Editing a minibinder against class B sortase

Our target is class B sortase from Lactobacillus selangorensis.

Here is the target sequence: MDHEKQTTAALAKRVTQKRPAAPHMPAEGRLKINWTKLQQVNPRIKAWIYIPGTHINEPILQGPDNDFYLHHDERNQASILGQIFMDYRNQADFADQNTFIYGHYTHSGERFADLDHYLNQSFLNKHPHVYLYTPTHQYVGTVFAVQSNSAFSQANTHKFTNRRQFSAYLAYLKKHSTVKTKQRTKTIHKVATLWTCTEQATTDDSGTAVSADKARTFVSVSLKKASL

And here is the starting minibinder: MFSKEEMLEYGKKFAEEKFPDLGLKKLLKIITIRPPTQNPNAYLFAFRYLREDGSKVTIFVYVRQVGDKLKVYWYDTRE

Computed backbone of the complex, before any changes:
């Protein structure tokens, strides 16, 4: 028995609508999310991500580990595409200083495949924002750094003991960014890290070669809360 | 370190041995995806088979390298 697949576009159409009056959100990010419908689909849906200029307009899941949504969709059905999900150790409301969000890279452009657009300076300049929505909050994300590196690089830092350590992390991200951004790191107090595979080899923090199959693209996003 | 091809063959062998009652006749298609997370050497495979009764089935196998060995972390089927 074949299970009927539900496209990302069909889900987005059912659960999002434009909000013409949302004064603390840029016009492109003014979406109203139907959380009641989303949570009826799956209570593990914790957030929504929208990235203008890409096909990314999708739920963010959180599972019991970082493996389940590698191979299950938003209805918990087996799927080679999996879903976009946040690290199981993160707080679902983006309260952590760094929230990690994962998605597959596919040649056909699903999930996080379009994150490699941010390696292009012109794309970043035109589409600097990543919009995140939860039942209680919404965020204007601004991309401030983009790199390709090993999954074991310093980019994979989840916890910080003080502001100095967090500031050093932000400086690391800017230093290793392949694109230039104007946001000053001293204004950044909360980030999300968007994480996917890449098709290009790179180097790690020590300058050691990293083959394409082991490399990752990291898109670093500063978060500012936007009143509903 | 196991190659992608070695891991694919490991996953295919697992699929065929794990489901002897599915009546698998011919492998039609393979989809391979590298997981984005911090798995040092891992692949998700989807093996699409023609069955003896003329129907089709997909067998999913998530293969990870653990030390000097390969391990299946998850598998499932879908018609």
């Amino acid at each position: 028995m074949d299970h009927e697949k539900q496209t990302t576009a069909a889900l987005a159409k059912r659960v999002t609508q434009k909000r013409p009056a949302a004064p603390h959100m840029p016009a492109e990010g003014r979406l109203k999310i139907n959380w009641t419908k989303l949570q009826q689909v799956n209570p593990r849906i914790k957030a929504w991500i929208y990235i203008p200029g890409t096909h990314i307009n999708e739920p963010i899941l959180q599972g019991p580990d970082n493996d389940f949504y590698l191979h299950h969709d938003e209805r918990n059905q087996a799927s080679i595409l999996g879903q976009i999900f946040m690290d199981y150790r993160n707080q679902a409301d983006f309260a952590d200083q760094n929230t990690f969000i994962y998605g597959h890279y596919t040649h056909s452009g699903e999930r996080f495949a379009d994150l490699d657009h941010y390696l292009n300076q012109s794309f970043l300049n035109k589409h600097p924002h990543v919009y995140l929505y939860t039942p209680t909050h919404q965020y204007v994300g601004t991309v401030f750094a983009v790199q390709s590196n090993s999954a074991f690089s310093q980019a994979n830092t989840h916890k910080f003991t003080n502001r100095r350590q967090f500031s050093a992390y932000l400086a690391y991200l800017k230093k290793h960014s392949t694109v230039k951004t104007k946001q000053r790191t001293k204004t950044i107090h909360k980030v999300a890290t968007l994480w996917t595979c890449t098709e290009q080899a790179t180097t790690d923090d020590s300058g050691t070669a990293v083959s394409a199959d082991k490399a990752r693209t990291f898109v670093s996003v500063s978060l500012k809360k936007a009143s509903l | 370190m196991f190659s992608k091809e070695e891991m694919l063959e490991y996953g295919k062998k697992f699929a065929e041995e794990k489901f002897p009652d599915l009546g698998l006749k011919k492998l039609l298609k393979i989809i391979t995806i590298r997981p984005p997370t911090q798995n040092p050497n891992a692949y998700l495979f989807a093996f699409r088979y023609l069955r003896e009764d003329g129907s089709k089935v997909t067998i999913f196998v998530y293969v990870r390298q653990v030390g000097d060995k390969l391990k299946v972390y998850w598998y499932d089927t879908r018609e």

Every structure and outcome that follows is a computed prediction, and none is a measurement.

We begin with two edits to the binder's third strand, F to I at position 60 and Y to F at position 62. Swapping them in is predicted to make a stronger binder. I60 keeps the old contacts with the target's A78 and I80 and adds S79. F62, lacking the hydroxyl, gives up a hydrogen bond to the target's D67 but still rests on L70 and H71. Nonpolar packing may improve, though we cannot credit either edit alone. This becomes our working design.

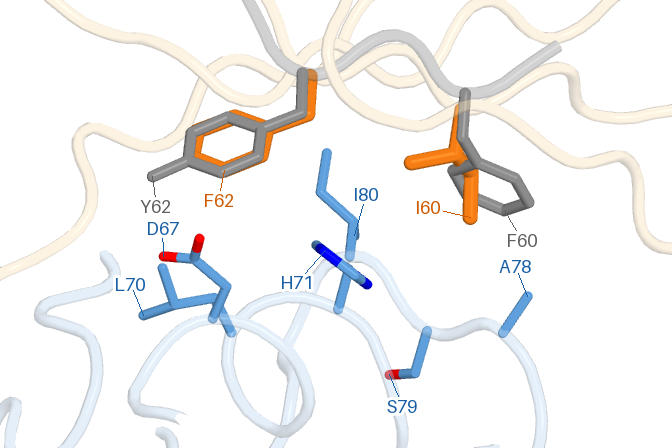
F to I at position 60 and Y to F at position 62, with old side chains gray, new ones orange, and target residues D67, L70, H71, A78, S79 and I80 blue. Throughout, dashed lines are the polar contacts of just the one model drawn; the discussion ignores those that don't recur across predictions.

Next is Q to P at position 38, in the loop between the binder's first two strands. Carrying this edit, the binder is expected to attach more firmly. Glutamine makes a hydrogen bond to the backbone of the target's A151. Proline loses that but stays against the target's F152 and W195, and the binder's P40 now meets F152 too. A rigid, nonpolar ring plausibly suits this aromatic patch. We keep the proline.

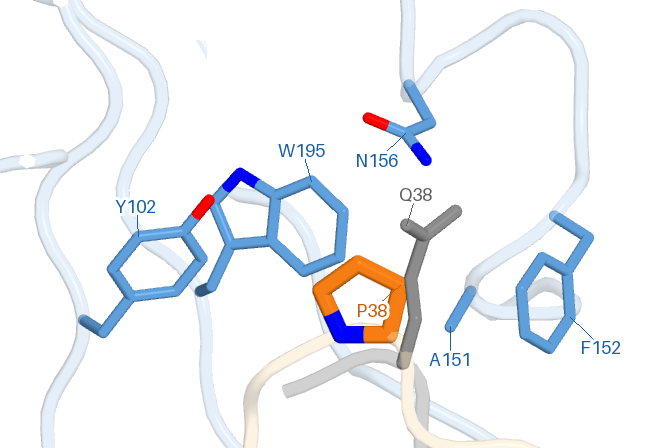
Q to P at position 38, with target residues Y102, A151, F152, N156 and W195.

Back on the third strand, consider R to Q at position 64. The prediction places it far below the working design. Arginine forms a salt bridge with the target's D67, while the shorter, neutral glutamine finds no lasting partner. A new salt bridge from the binder's R78 to the target's D73 does not make up the difference, which suggests that pairing with D67 matters in particular. R64 stays.

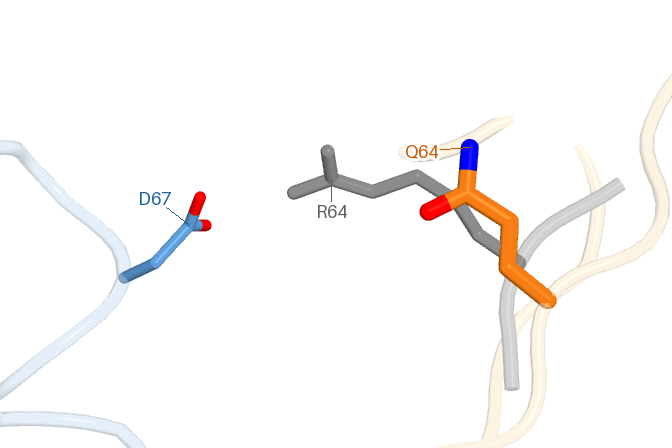
R to Q at position 64, with the target's D67.

Now take L to Y at position 44, on the second strand, with F to I at position 62. In this variant, predicted recognition of the target is far poorer. Both original residues lie against the target's L70 and H71. The edited binder cannot be placed reliably, so we have no new contacts to read. Enlarging one side chain while shrinking the other may spoil their shared fit. We keep neither edit.

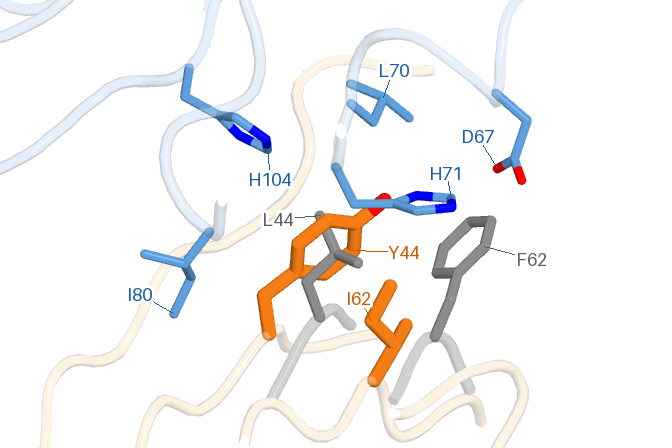
L to Y at position 44 and F to I at position 62, with target residues D67, L70, H71, I80 and H104.

Another design pairs N to L at position 39, in the loop, with I to L at position 60. These swaps are predicted to leave a weaker binder. Position 39 only grazes the target either way. At position 60, leucine holds on to the target's A78 but loses S79 and I80. Since the two side chains are isomers, branching may matter here, although the loop edit could also contribute. Both are dropped.

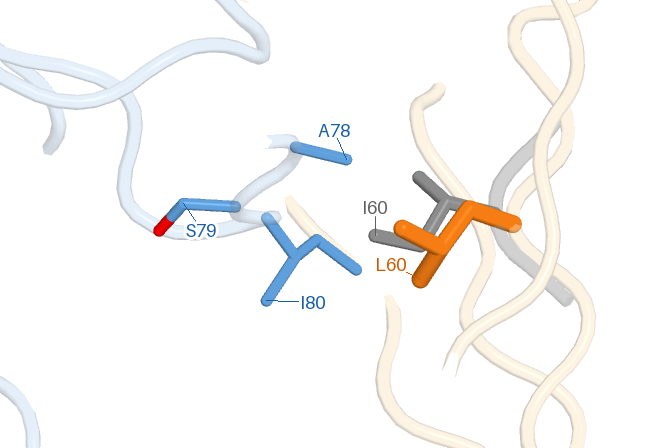
I to L at position 60, with target residues A78, S79 and I80.

At the start of the loop, we have R to L at position 34. With leucine there, the binder is expected to attach less firmly. It still lies against the target's C197 and D213, but it cannot make arginine's salt bridge to D213 or its hydrogen bonds to the backbone of T198 and A212. The charged tip seems to supply something that packing alone cannot, so we stay with arginine.

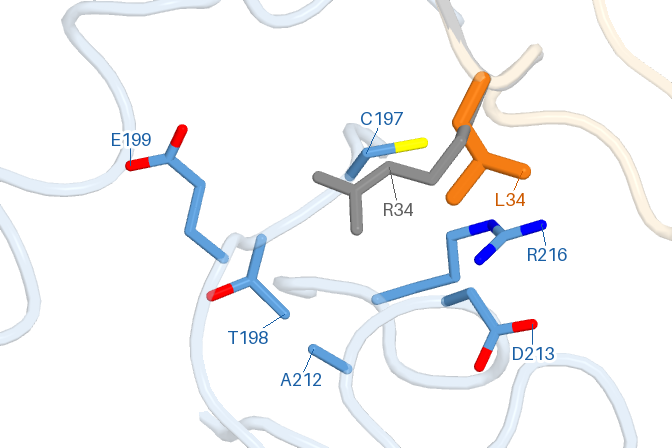
R to L at position 34, with target residues C197, T198, E199, A212, D213 and R216.

What about P to N at position 36, in the loop, with F to Y at position 45, on the second strand? The computed result falls far below the working design. Position 45 only brushes the target's I80, before and after. P36 sits against the target's L70, G103, H104 and T196, and its backbone bonds to R216. Asparagine instead makes hydrogen bonds to the target's G103, H104, W195 and C197, while binder positions 35 and 36 both lose their bonds to the target's R216. New hydrogen bonds may be a poor trade if they unseat the loop. Neither edit goes forward.

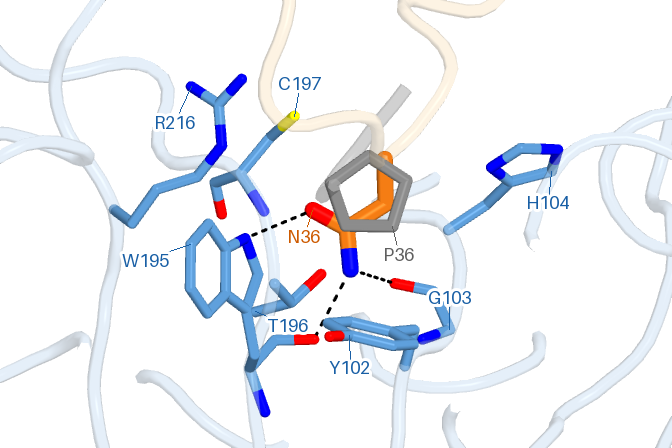
P to N at position 36, with target residues including G103, H104, W195, T196, C197 and R216.

Next door is P to L at position 35. In this variant, modelled recognition is much poorer. Leucine retains both the contact with the target's L70 and the backbone bond to its R216, but the neighbours change. The binder's P36 loses the target's T196 and R216, and the binder's P38 loses the target's F152. Some other contacts appear, but the likely lesson is that this proline shapes the loop for the residues around it. We retain it.

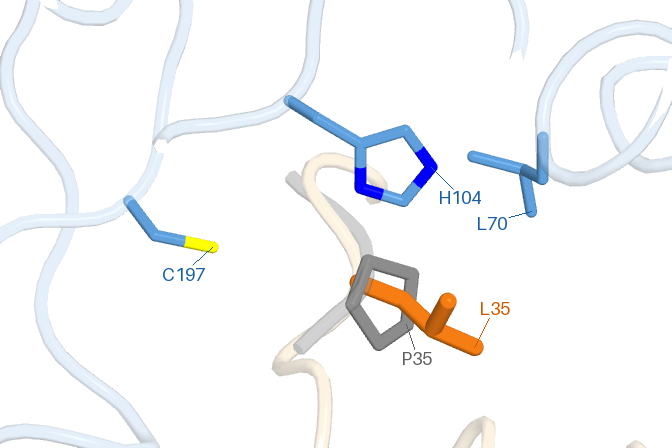
P to L at position 35, with target residues L70, H104 and C197.

Further along the loop comes P to V at position 40. Swapping in valine is predicted to weaken binding. Proline leans on the target's F152, and its backbone makes a hydrogen bond to the target's K214. Valine merely skims both, which may account for the loss. The working design is unchanged.

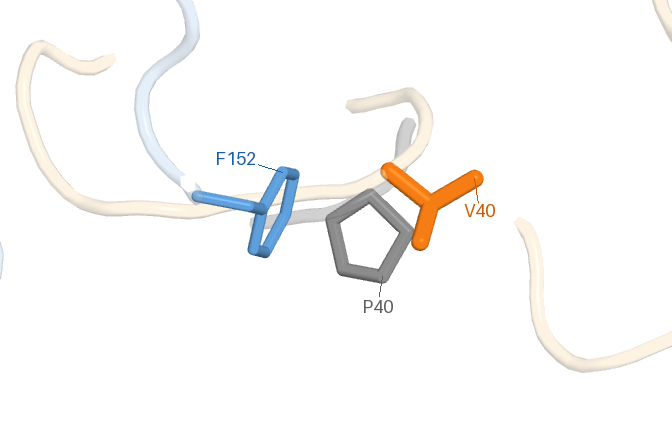
P to V at position 40, with the target's F152.

Now we have I to Q at position 33, on the first strand, and Y to R at position 43, on the second. Carrying both, the binder is expected to hold the target more firmly. Glutamine touches the target's I80 and H104, just as isoleucine does. Arginine turns a hydrogen bond with the target's D213 into a salt bridge, and the binder's R34 gains a salt bridge to the target's E199 and a backbone bond to its H104. Better charge matching with this acidic patch is a reasonable reading, though the edits are not tested separately. Both enter the working design, in which the binder's P40 has eased away from the target's F152.

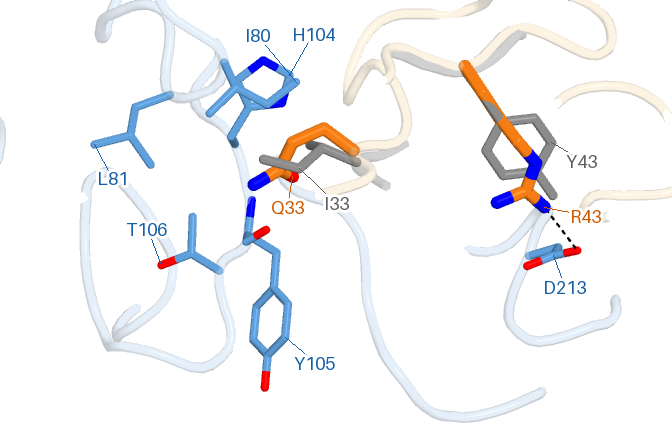
I to Q at position 33 and Y to R at position 43, with target residues including I80, H104 and D213.

Then come K to R at position 12, in the first helix, and I to V at position 30, on the first strand. The prediction puts this pair about level with the working design. Neither position makes sustained contact with the target, before or after, and both edits are conservative, which probably explains the result. We leave them out.

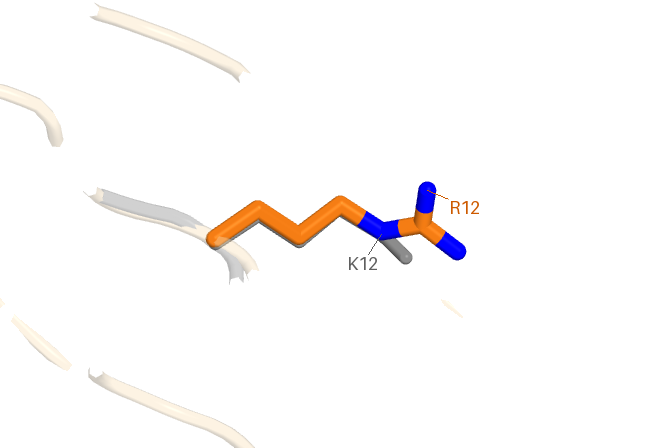
K to R at position 12, with no target residue near enough to draw.

Consider I to Q at position 31, on the first strand, together with P to V at position 40. In this variant, predicted recognition is essentially intact. Glutamine keeps the contact with the target's I80 and loses the one with the target's M1. Valine at 40 was costly earlier, but the proline it replaces now only grazes the target's F152, so there may be little left to lose. Neither edit is adopted.

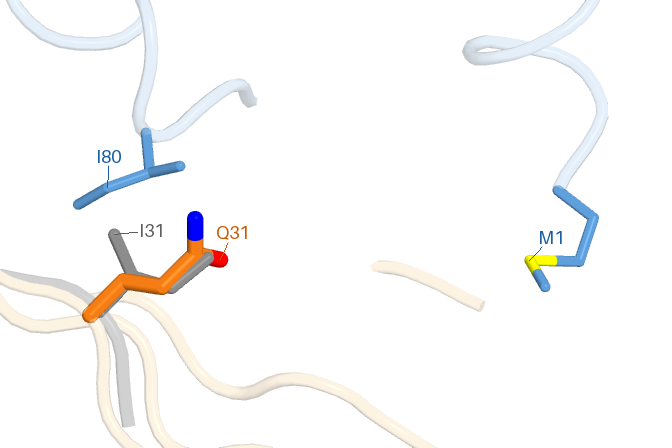
I to Q at position 31, with target residues M1 and I80.

A related design combines I to V at position 30 with P to V at position 40. Swapping these in is predicted to leave about as good a binder. Position 30 stays off the interface, and V40 lightly brushes the target's F152 and K214. The target's H104 loses the binder's Q33 but picks up the binder's P36. Again, the cost of editing position 40 seems to depend on the rest of the design. The working design stands.

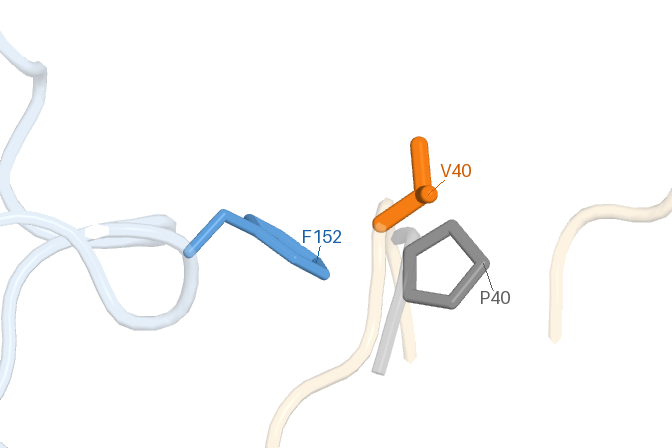
P to V at position 40, shown with target residue F152.

We return to the third strand for I to L at position 60 and F to W at position 62. With these, the binder is expected to attach less firmly. Leucine again loses the target's S79. Tryptophan, despite its size, meets only the target's L70, where phenylalanine also reaches D67 and H71. Either edit could be a poorer fit to this surface, and we keep neither.

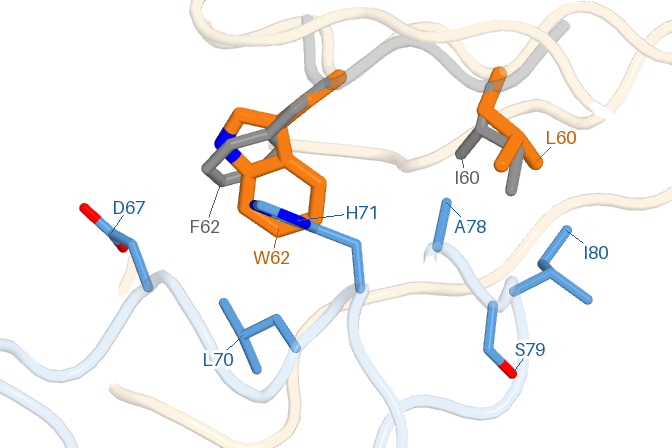
I to L at position 60 and F to W at position 62, with target residues D67, L70, H71, A78, S79 and I80.

Next are R to E at position 43 and I to A at position 60. The prediction ranks this pair far below the working design. No dependable bound arrangement emerges, so we can reason only from the old contacts. Glutamate would put a negative charge where arginine pairs with the target's D213, and alanine would remove much of the side chain that covers the target's A78 and S79. Either could do harm, and both are set aside.

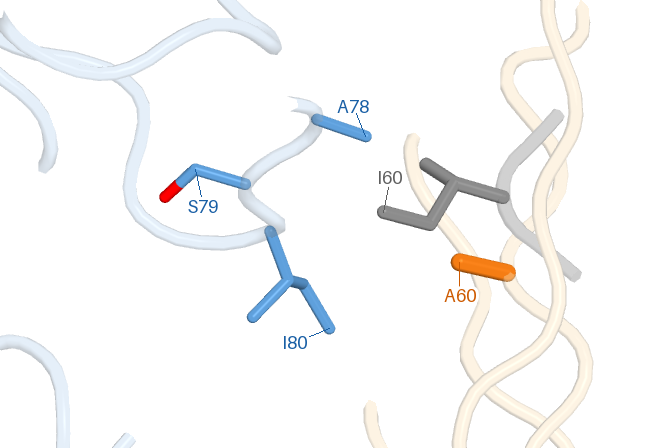
I to A at position 60, with target residues A78, S79 and I80.

In the loop again, take N to D at position 39. In this variant, modelled recognition is about the same. Both side chains only skim the target's F152, so the new charge probably has little to act on. The binder's P40 and N41 gain hydrogen bonds to the target's K214, with no clear benefit. The edit is not carried forward.

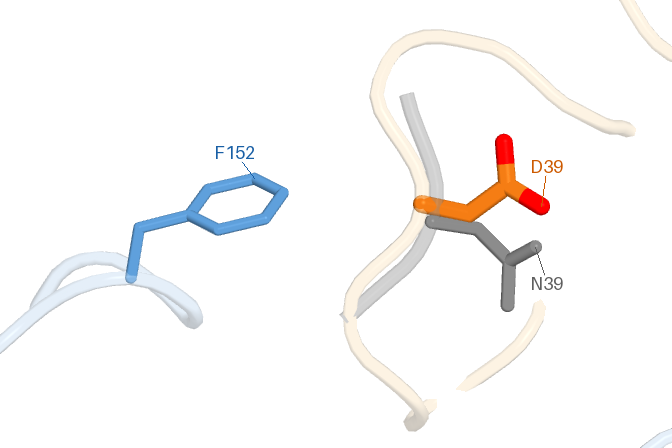
N to D at position 39, with the target's F152.

That leaves the working design as our best overall, predicted to bind far better than the start. It carries I to Q at position 33, Q to P at position 38, Y to R at position 43, F to I at position 60 and Y to F at position 62.

Here is its sequence: MFSKEEMLEYGKKFAEEKFPDLGLKKLLKIITQRPPTPNPNARLFAFRYLREDGSKVTIIVFVRQVGDKLKVYWYDTRE

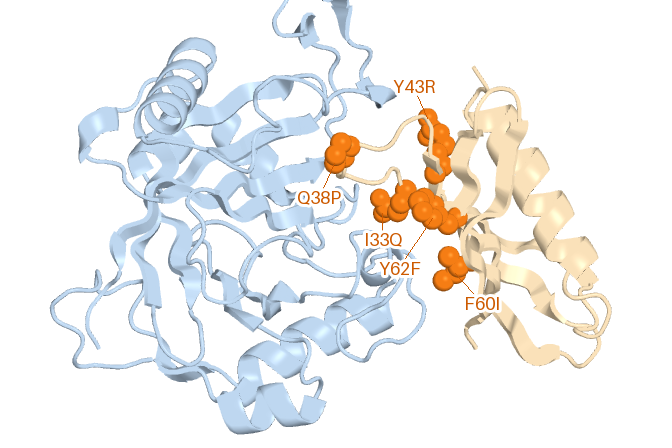
The whole final complex, with the target pale blue, the binder pale orange, and side chains that differ from the start as orange spheres.

So what does this target want? The predictions favor a proline-rich binder loop, with P35 and P36 presenting their backbone to the target's R216, and P38 against the target's F152 and W195. They favor arginine at binder positions 34, 43 and 64, facing the target's E199, D213 and D67 respectively. They also favor well-fitted nonpolar side chains on the strands, with the binder's L44 and F62 over the target's L70 and H71, and the binder's I60 over the target's A78 and S79. The evidence for positions 43, 44, 60 and 62 comes only from paired edits.

Binder positions 12, 30, 31 and 39 appear to tolerate the edits tried, as does 40 once its contacts have loosened. What the predictions advise against is replacing the prolines at 35 and 36, removing or reversing those positive charges, and assuming that a larger, smaller or differently branched side chain will serve equally well at 44, 60 or 62.